# Designing a minibinder against MraZ

The binder covers a patch of the transcriptional regulator MraZ from Maridesulfovibrio salexigens where a loop lies beside a helix. Prolines and aliphatic side chains give the patch some nonpolar surface, with acidic residues and lysines around them.

Target sequence: MKFRGHAHRSMDAKGRLMLTPEYRDQVYSDSPDGCVTLTIFEGNIVGFTPPDWAILEEKLTSIKSPSRKLRNFIRIIISGSEEVSLDKQGRITIPSYLRKSGKLDKDVVLAGVGDRFEIWDKREYEALLEQDFDDVSDELAECGVELPF

Starting minibinder, 93 residues: GPAVTLDARELGTTLRLEDGRLTVTQDGASFTVPADQFAQWLSGGKFDVELTPENLIIVRKADGTEPTASDVRDFVVRYRYDVERQLEKAAAQ

In silico complex, binder last:
Amino acid sequence: MKFRGHAHRSMDAKGRLMLTPEYRDQVYSDSPDGCVTLTIFEGNIVGFTPPDWAILEEKLTSIKSPSRKLRNFIRIIISGSEEVSLDKQGRITIPSYLRKSGKLDKDVVLAGVGDRFEIWDKREYEALLEQDFDDVSDELAECGVELPF
Amino acid sequence: GPAVTLDARELGTTLRLEDGRLTVTQDGASFTVPADQFAQWLSGGKFDVELTPENLIIVRKADGTEPTASDVRDFVVRYRYDVERQLEKAAAQ
Repeated sequence: MKFRGHAHRSMDAKGRLMLTPEYRDQVYSDSPDGCVTLTIFEGNIVGFTPPDWAILEEKLTSIKSPSRKLRNFIRIIISGSEEVSLDKQGRITIPSYLRKSGKLDKDVVLAGVGDRFEIWDKREYEALLEQDFDDVSDELAECGVELPF
Repeated sequence: GPAVTLDARELGTTLRLEDGRLTVTQDGASFTVPADQFAQWLSGGKFDVELTPENLIIVRKADGTEPTASDVRDFVVRYRYDVERQLEKAAAQ
């Protein structure tokens, strides 16, 4: 897994956001040019290393006869994508249309979720942590997963 | 662990490995990089990759499991991406 944990960050007025040292290391290990592909998913910004993005893009564009709803979903994700580079201080610049789509303000959370990371508005992330998940144990068990707690 | 062997020529490229340096050619354009560095880029944290002088690419999963057809498809996408990126860099120099 490339991206784990979470970190609180402050985005500047130009939309620059410093990645953690751990995330920067993962980006460089998979993209020697220090590039990240950003897009919008479910109201949040998601970031991929460009080869991992290429894999996902191939899968999405290979779907045969997608429904109209699925085509529009794919359209949003692909047309919303942009490759950005780490600068010398380890910052990426989030394009303004993505900051608007993700409703990002100054205070953000970087969250690693395996092969991608996410950029959340801090208030939205905190609200996520307070959600009630009482019914997910049954869903997990149906997928063959039992939590030890 | 279990490996899948891929022919670089079926992927549209040829490989020449000499003194630890790999030259990759596609459609008459080429780049040269250290072979271990290119193999590391291809690994992506998921694979162990060996590049050979005979145009063979030996691919294992880092977790020791057998590569599935989906794993091979993902690897080929990574391979083509890295080749195209390196050719772009070579053309810009």

Most contacts come from the binder's second helix. Its D74, V77, R78 and Y81 lie against the target helix spanning P50 to K59, while its R85 and K89 reach target D33 in the loop. From the binder's first helix, W41 rests on target P32. All structures and outcomes here are computed by comparing predicted interfaces, and none is measured. Each round makes changes to the parent sequence, meaning the best binder so far.

## Round 1: R73N+D74N

With R73N+D74N, predicted affinity falls far below that of the parent sequence. Binder position 73 has no stable contact before or after. N74 still lies against target I55 but loses the aspartate's salt bridge to target K59. That loss is a plausible cause, although the changes are not separated.

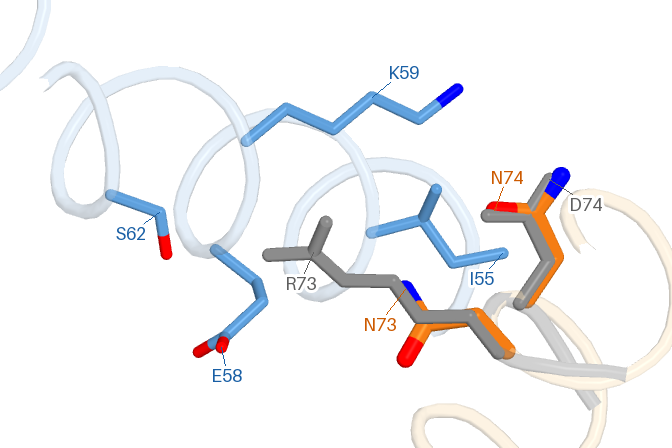
R73N+D74N near target I55, E58 and K59, with old side chains in gray, new ones in orange and target residues in blue. Here and below, any dashes link polar atoms that lie close in one sampled model; some don't hold up in repeat predictions, and the text doesn't count them.

## Round 2: R73Y+D74E

The R73Y+D74E pair is predicted to reduce affinity sharply. The variant cannot be placed reliably on the target, so its contacts are unknown. Glutamate keeps the charge that pairs with target K59, but its extra methylene may fit poorly beside target I55. The tyrosine could equally be responsible.

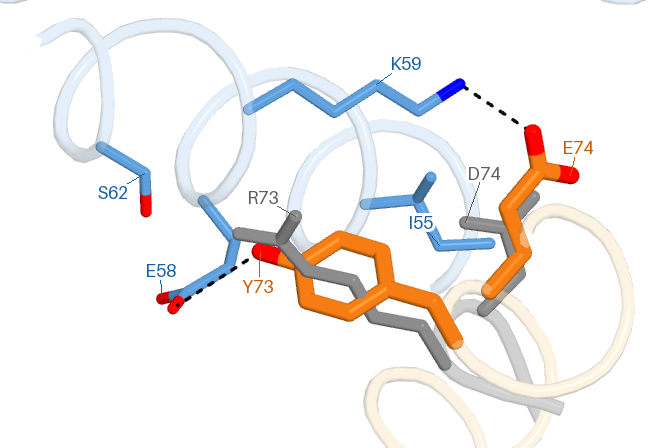
R73Y+D74E with target I55, E58, K59 and S62.

## Round 3: R73Y+R78Y

The binder with R73Y+R78Y is expected to underperform the parent sequence badly. Binder R78 forms salt bridges with target D30 and D52 and lies along target P51 and I55. Tyrosine cannot supply that positive charge, which may be why no clear binding mode emerges, though R73Y complicates the reading.

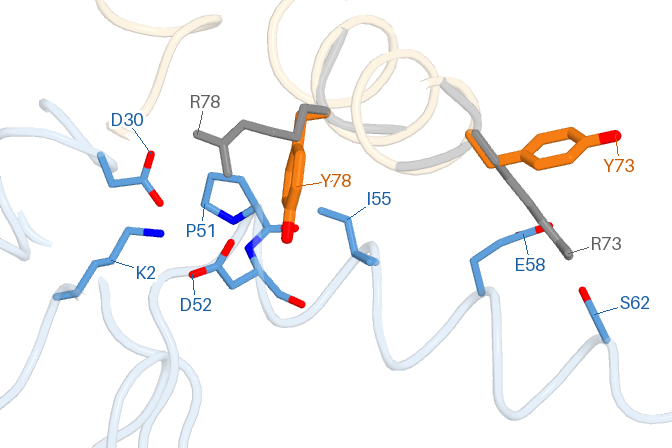
R73Y+R78Y laid onto the parent's pose, with target D30, P51, D52 and I55.

## Round 4: D74P+K89E

D74P+K89E is computed to be strongly affinity-reducing, and the binder's position becomes uncertain. Proline removes the charge facing target K59 and tends to disrupt a helix. Glutamate puts an acid where binder K89 paired with target D33. Either could account for the decline.

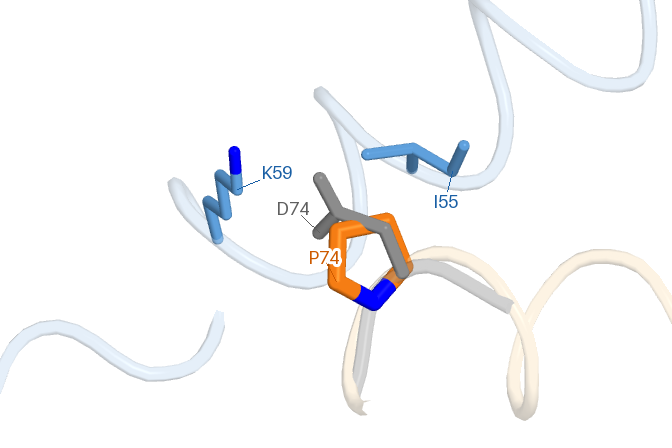
D74P superimposed on the parent's pose beside target I55 and K59.

## Round 5: W41V+K89D

For W41V+K89D, the prediction is much worse binding. There is no trustworthy model of this complex, but valine offers far less surface than the tryptophan that covered target P32, and aspartate at 89 could repel target D33. Their shares of the damage cannot be told apart.

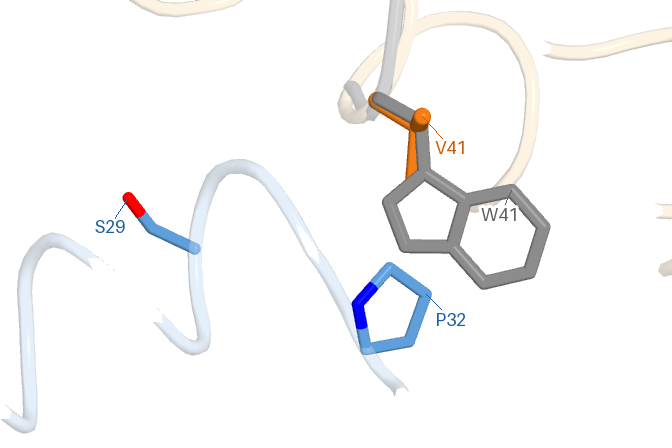
W41V laid onto the parent's pose near target S29 and P32.

## Round 6: R78Y

The R78Y variant looks, in the prediction, like a far worse binder than the parent sequence. It has no well-defined placement, and it shows that this half of round 3 is harmful by itself. Arginine's pairing with target D30 and D52 probably outweighs any repulsion from nearby target K2.

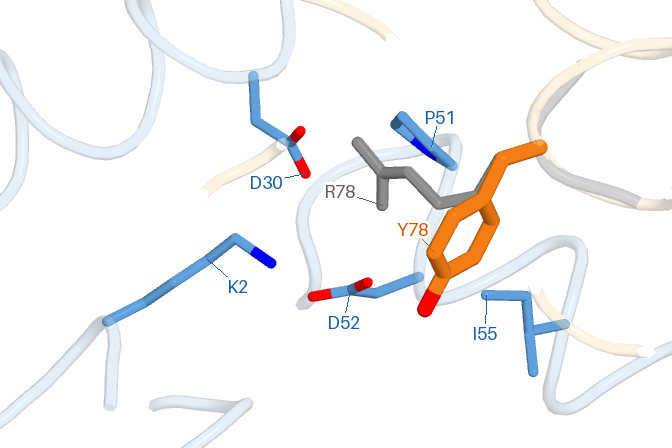
R78Y overlaid on the parent's pose among target K2, D30, P51, D52 and I55.

## Round 7: W41N

W41N brings a steep decline in predicted affinity. Asparagine still contacts target P32, while binder R78 loses its contact with target I55. A small polar amide is probably a poor substitute for a broad indole against a proline ring, so simply reaching the target loop seems insufficient.

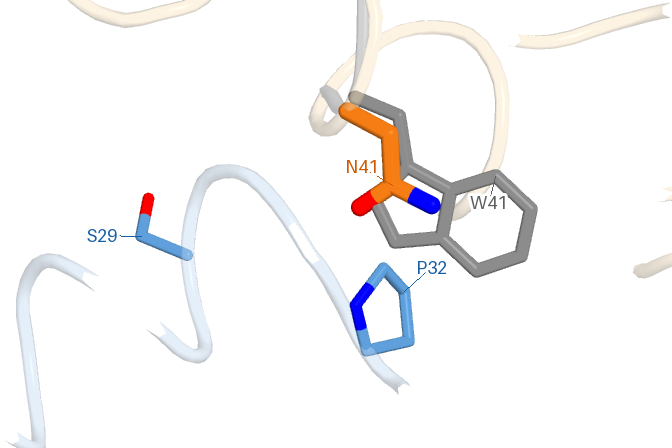
W41N beside target S29 and P32.

## Round 8: Y81W+K89V

Together, Y81W+K89V greatly reduce modelled affinity, leaving the binding geometry unresolved. Tryptophan enlarges the ring that sits on target P50 and P51. Valine gives up the salt bridge to target D33, has no polar group to replace it, and is a poor helix former. This round alone cannot say which change matters.

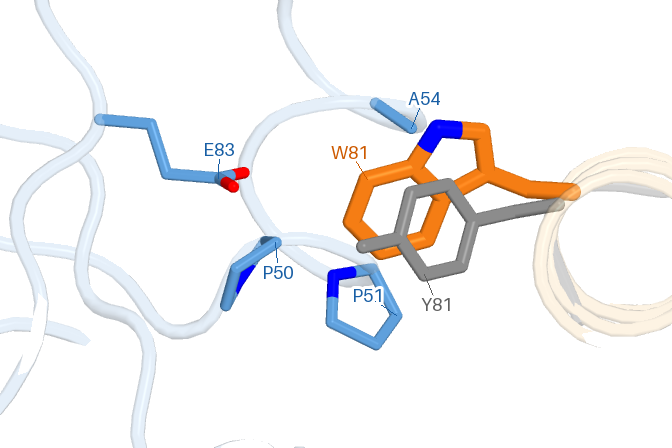
Y81W placed on the parent's pose with target P50, P51, A54 and E83.

## Round 9: R78H+Y81F

The binder carrying R78H+Y81F is predicted to fall far short of the parent sequence, and it cannot be positioned with confidence. Histidine is shorter than arginine and mostly neutral, so it is unlikely to bridge target D30 and D52, consistent with round 6. Phenylalanine keeps a ring for target P50 and P51, but the effect of removing the hydroxyl is unknown.

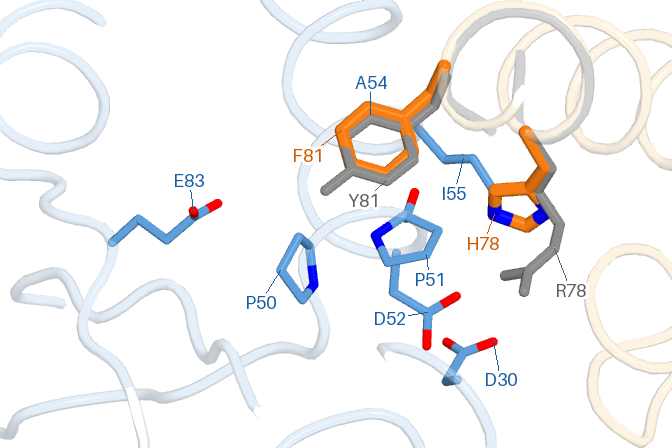
R78H+Y81F laid onto the parent's pose, with target D30, P50, P51 and D52.

## Round 10: E84K+K89N

E84K+K89N is computed to be affinity-enhancing. Binder N89 hydrogen-bonds to target D33 in place of the lysine's salt bridge, so a positive charge is not required there. Position 84 makes no lasting contact with either side chain, although reversing its charge might suit this acidic surface at a distance. The contacts alone do not explain the gain. Both changes enter the parent sequence.

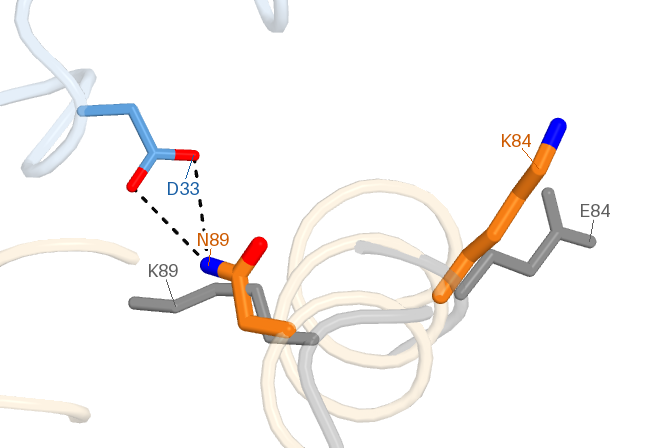
E84K+K89N shown with target D33.

## Round 11: S70E+Y81W

For S70E+Y81W, the prediction is better binding, and both changes are carried forward. Binder S70 had no stable contact, whereas E70 forms a salt bridge with target K59. W81 lies on target P50, P51 and A54, as Y81 does in the parent sequence, and its larger ring may cover them more fully.

Either change could supply the gain. Tryptophan is evidently acceptable here, which suggests that the trouble in round 8 lies with K89V or with that particular combination.

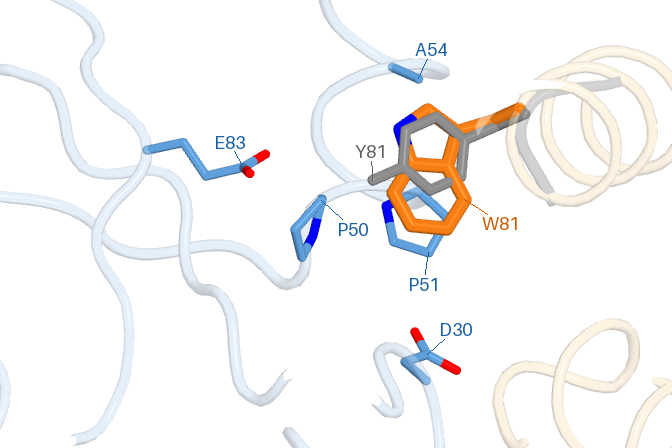
Y81W with target D30, P50, P51, A54 and E83.

## Round 12: Q40R

As modelled, the Q40R variant looks neither better nor worse than the parent sequence. The glutamine, on the binder's first helix, has no consistent target contact, and arginine only grazes target S29. The new charge finds no acidic partner, which may explain the lack of effect. Q40 stays.

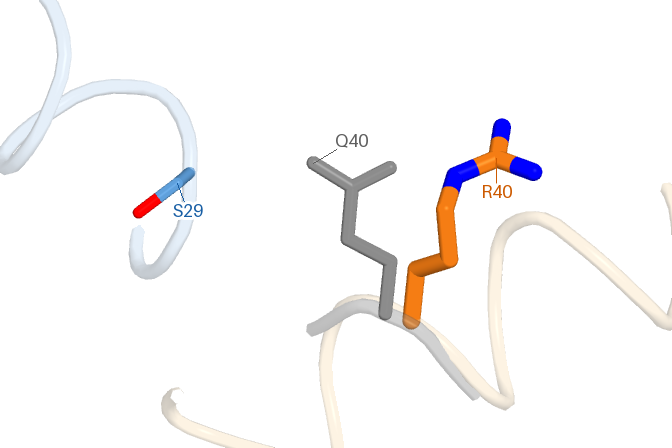
Q40R next to target S29.

## Round 13: Q86L

Q86L improves predicted affinity over the parent sequence. Glutamine only brushed target P32, while leucine settles against it, a suitable nonpolar partner for the proline ring. Elsewhere, binder Q40 gains a hydrogen bond to target S29, and binder W41 gains hydrogen bonds to the backbone of target Y28 and S31. Leucine may therefore help seat the first helix against this stretch of the target. It joins the parent sequence.

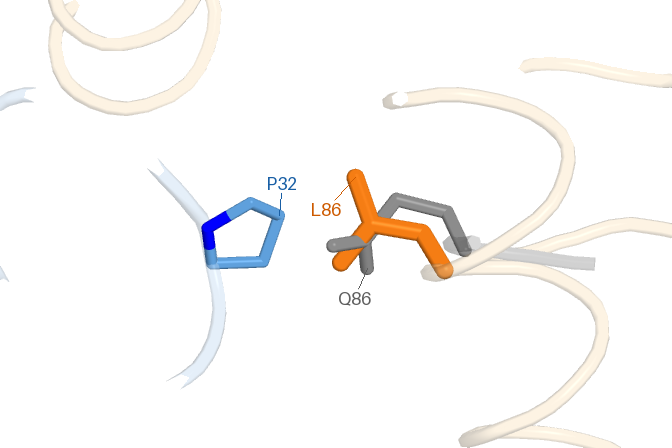
Q86L beside target P32.

## Round 14: D74R

The D74R substitution is predicted to weaken binding severely, and no dependable arrangement of the complex remains. Binder D74 touches target I55 and pairs with target K59. Arginine would bring both bulk and positive charge toward that lysine, and the acid at binder position 70 apparently cannot compensate.

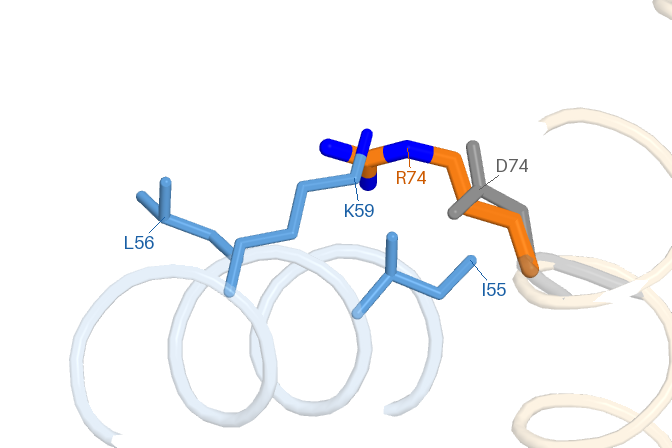
D74R superimposed on the parent's pose near target I55, L56 and K59.

## Round 15: D74N+N89D

The binder with D74N+N89D is expected to trail the parent sequence by a wide margin. As in round 1, N74 keeps its contact with target I55 but loses the salt bridge to target K59. D89 replaces a hydrogen bond to target D33 with a close approach of like charges.

The hydrogen bonds from binder Q40 and W41 also disappear, and a salt bridge gained between binder K46 and target D115 does not rescue the design. Both changes look electrostatically unfavorable, but neither is tested alone.

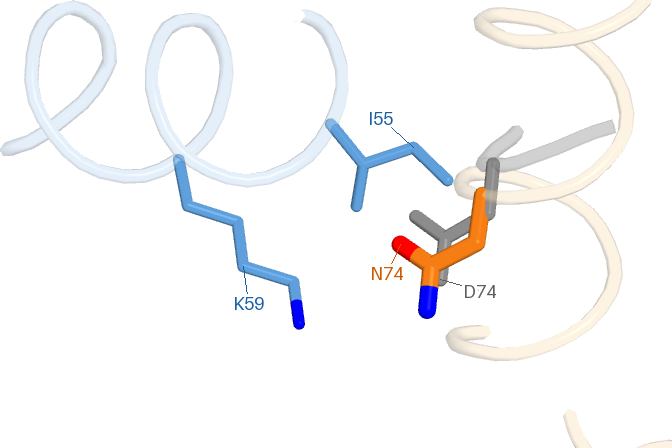
D74N with target I55 and K59.

## Round 16: W41E+L86F

W41E+L86F is heavily affinity-reducing in the prediction, with no reliable pose to inspect. In the parent sequence, W41 lies across target D30, S31 and P32 and hydrogen-bonds to the target backbone. Glutamate lacks both the ring and its hydrogen-bond donor, and could repel target D30. Round 7 makes this the likelier culprit, though phenylalanine at 86 might also crowd target P32.

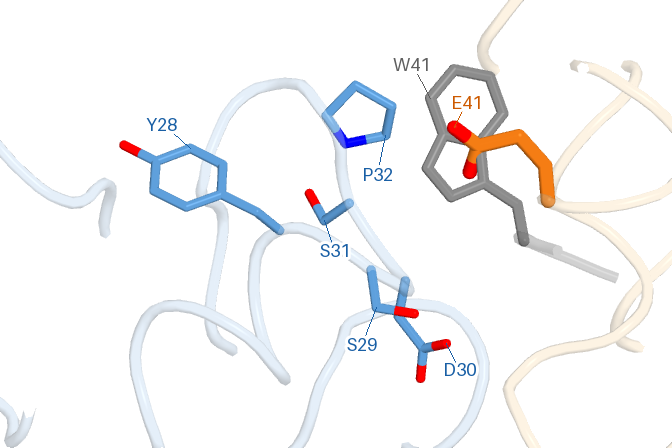
W41E alongside target Y28, S29, D30, S31 and P32.

## Round 17: R85M

For R85M, the computed verdict is far weaker binding, and the binder's placement is again uncertain. Binder R85 lies against target D33 and forms salt bridges with it and target E83. Methionine retains much of the length but none of the charge, suggesting that the guanidinium group is what this site needs.

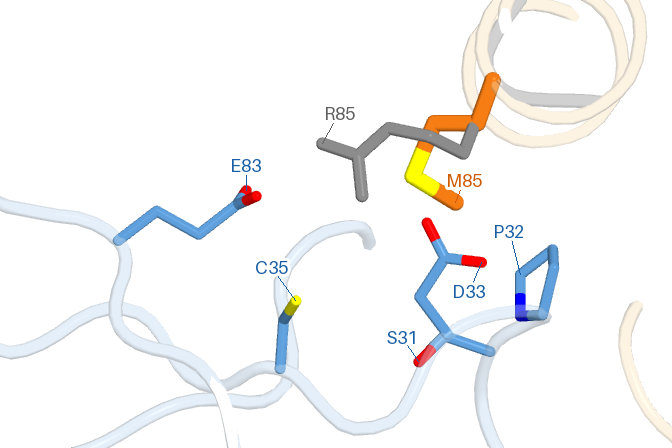
R85M laid onto the parent's pose, with target P32, D33, C35 and E83.

## What this target wants from a binder

The best design is the one from round 13, carrying S70E+Y81W+E84K+Q86L+K89N. It is predicted to bind far better than the starting design, and its interface is modelled with confidence.

Final sequence: GPAVTLDARELGTTLRLEDGRLTVTQDGASFTVPADQFAQWLSGGKFDVELTPENLIIVRKADGTEPTAEDVRDFVVRYRWDVKRLLENAAAQ

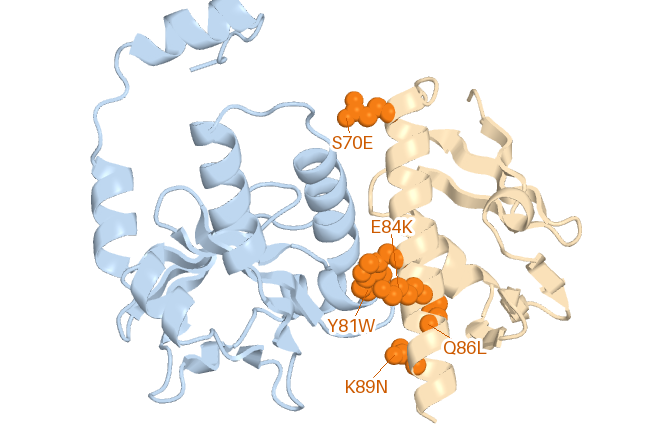
The final complex, with the target in pale blue, the binder in pale orange and side chains that differ from the start as orange spheres.

The predictions favor broad nonpolar contact with the target's prolines. Binder W41, W81 and L86 gather around target P32, and W81 also covers target P50, P51 and A54. Single changes support tryptophan at 41 and leucine at 86, whereas tryptophan at 81 succeeds only in a pair with S70E. Binder V77 rests on target A54, I55 and E58, and binder G44 makes a backbone hydrogen bond to target K2, but neither is varied.

Around this core, the predictions favor complementary charges: arginine at binder position 78 for target D30 and D52, arginine at 85 for target D33 and E83, and aspartate at 74 for target K59. Glutamate at 70 reaches the same lysine, and asparagine at 89 offers a hydrogen-bond donor to target D33, although their separate contributions are unknown, as is that of binder K84.

The predictions argue against replacing binder W41 with a smaller residue, removing the charge of R78 or R85, or reversing that of D74. Every other replacement of D74, and every acid or valine at 89, also fares badly, though always alongside a second change.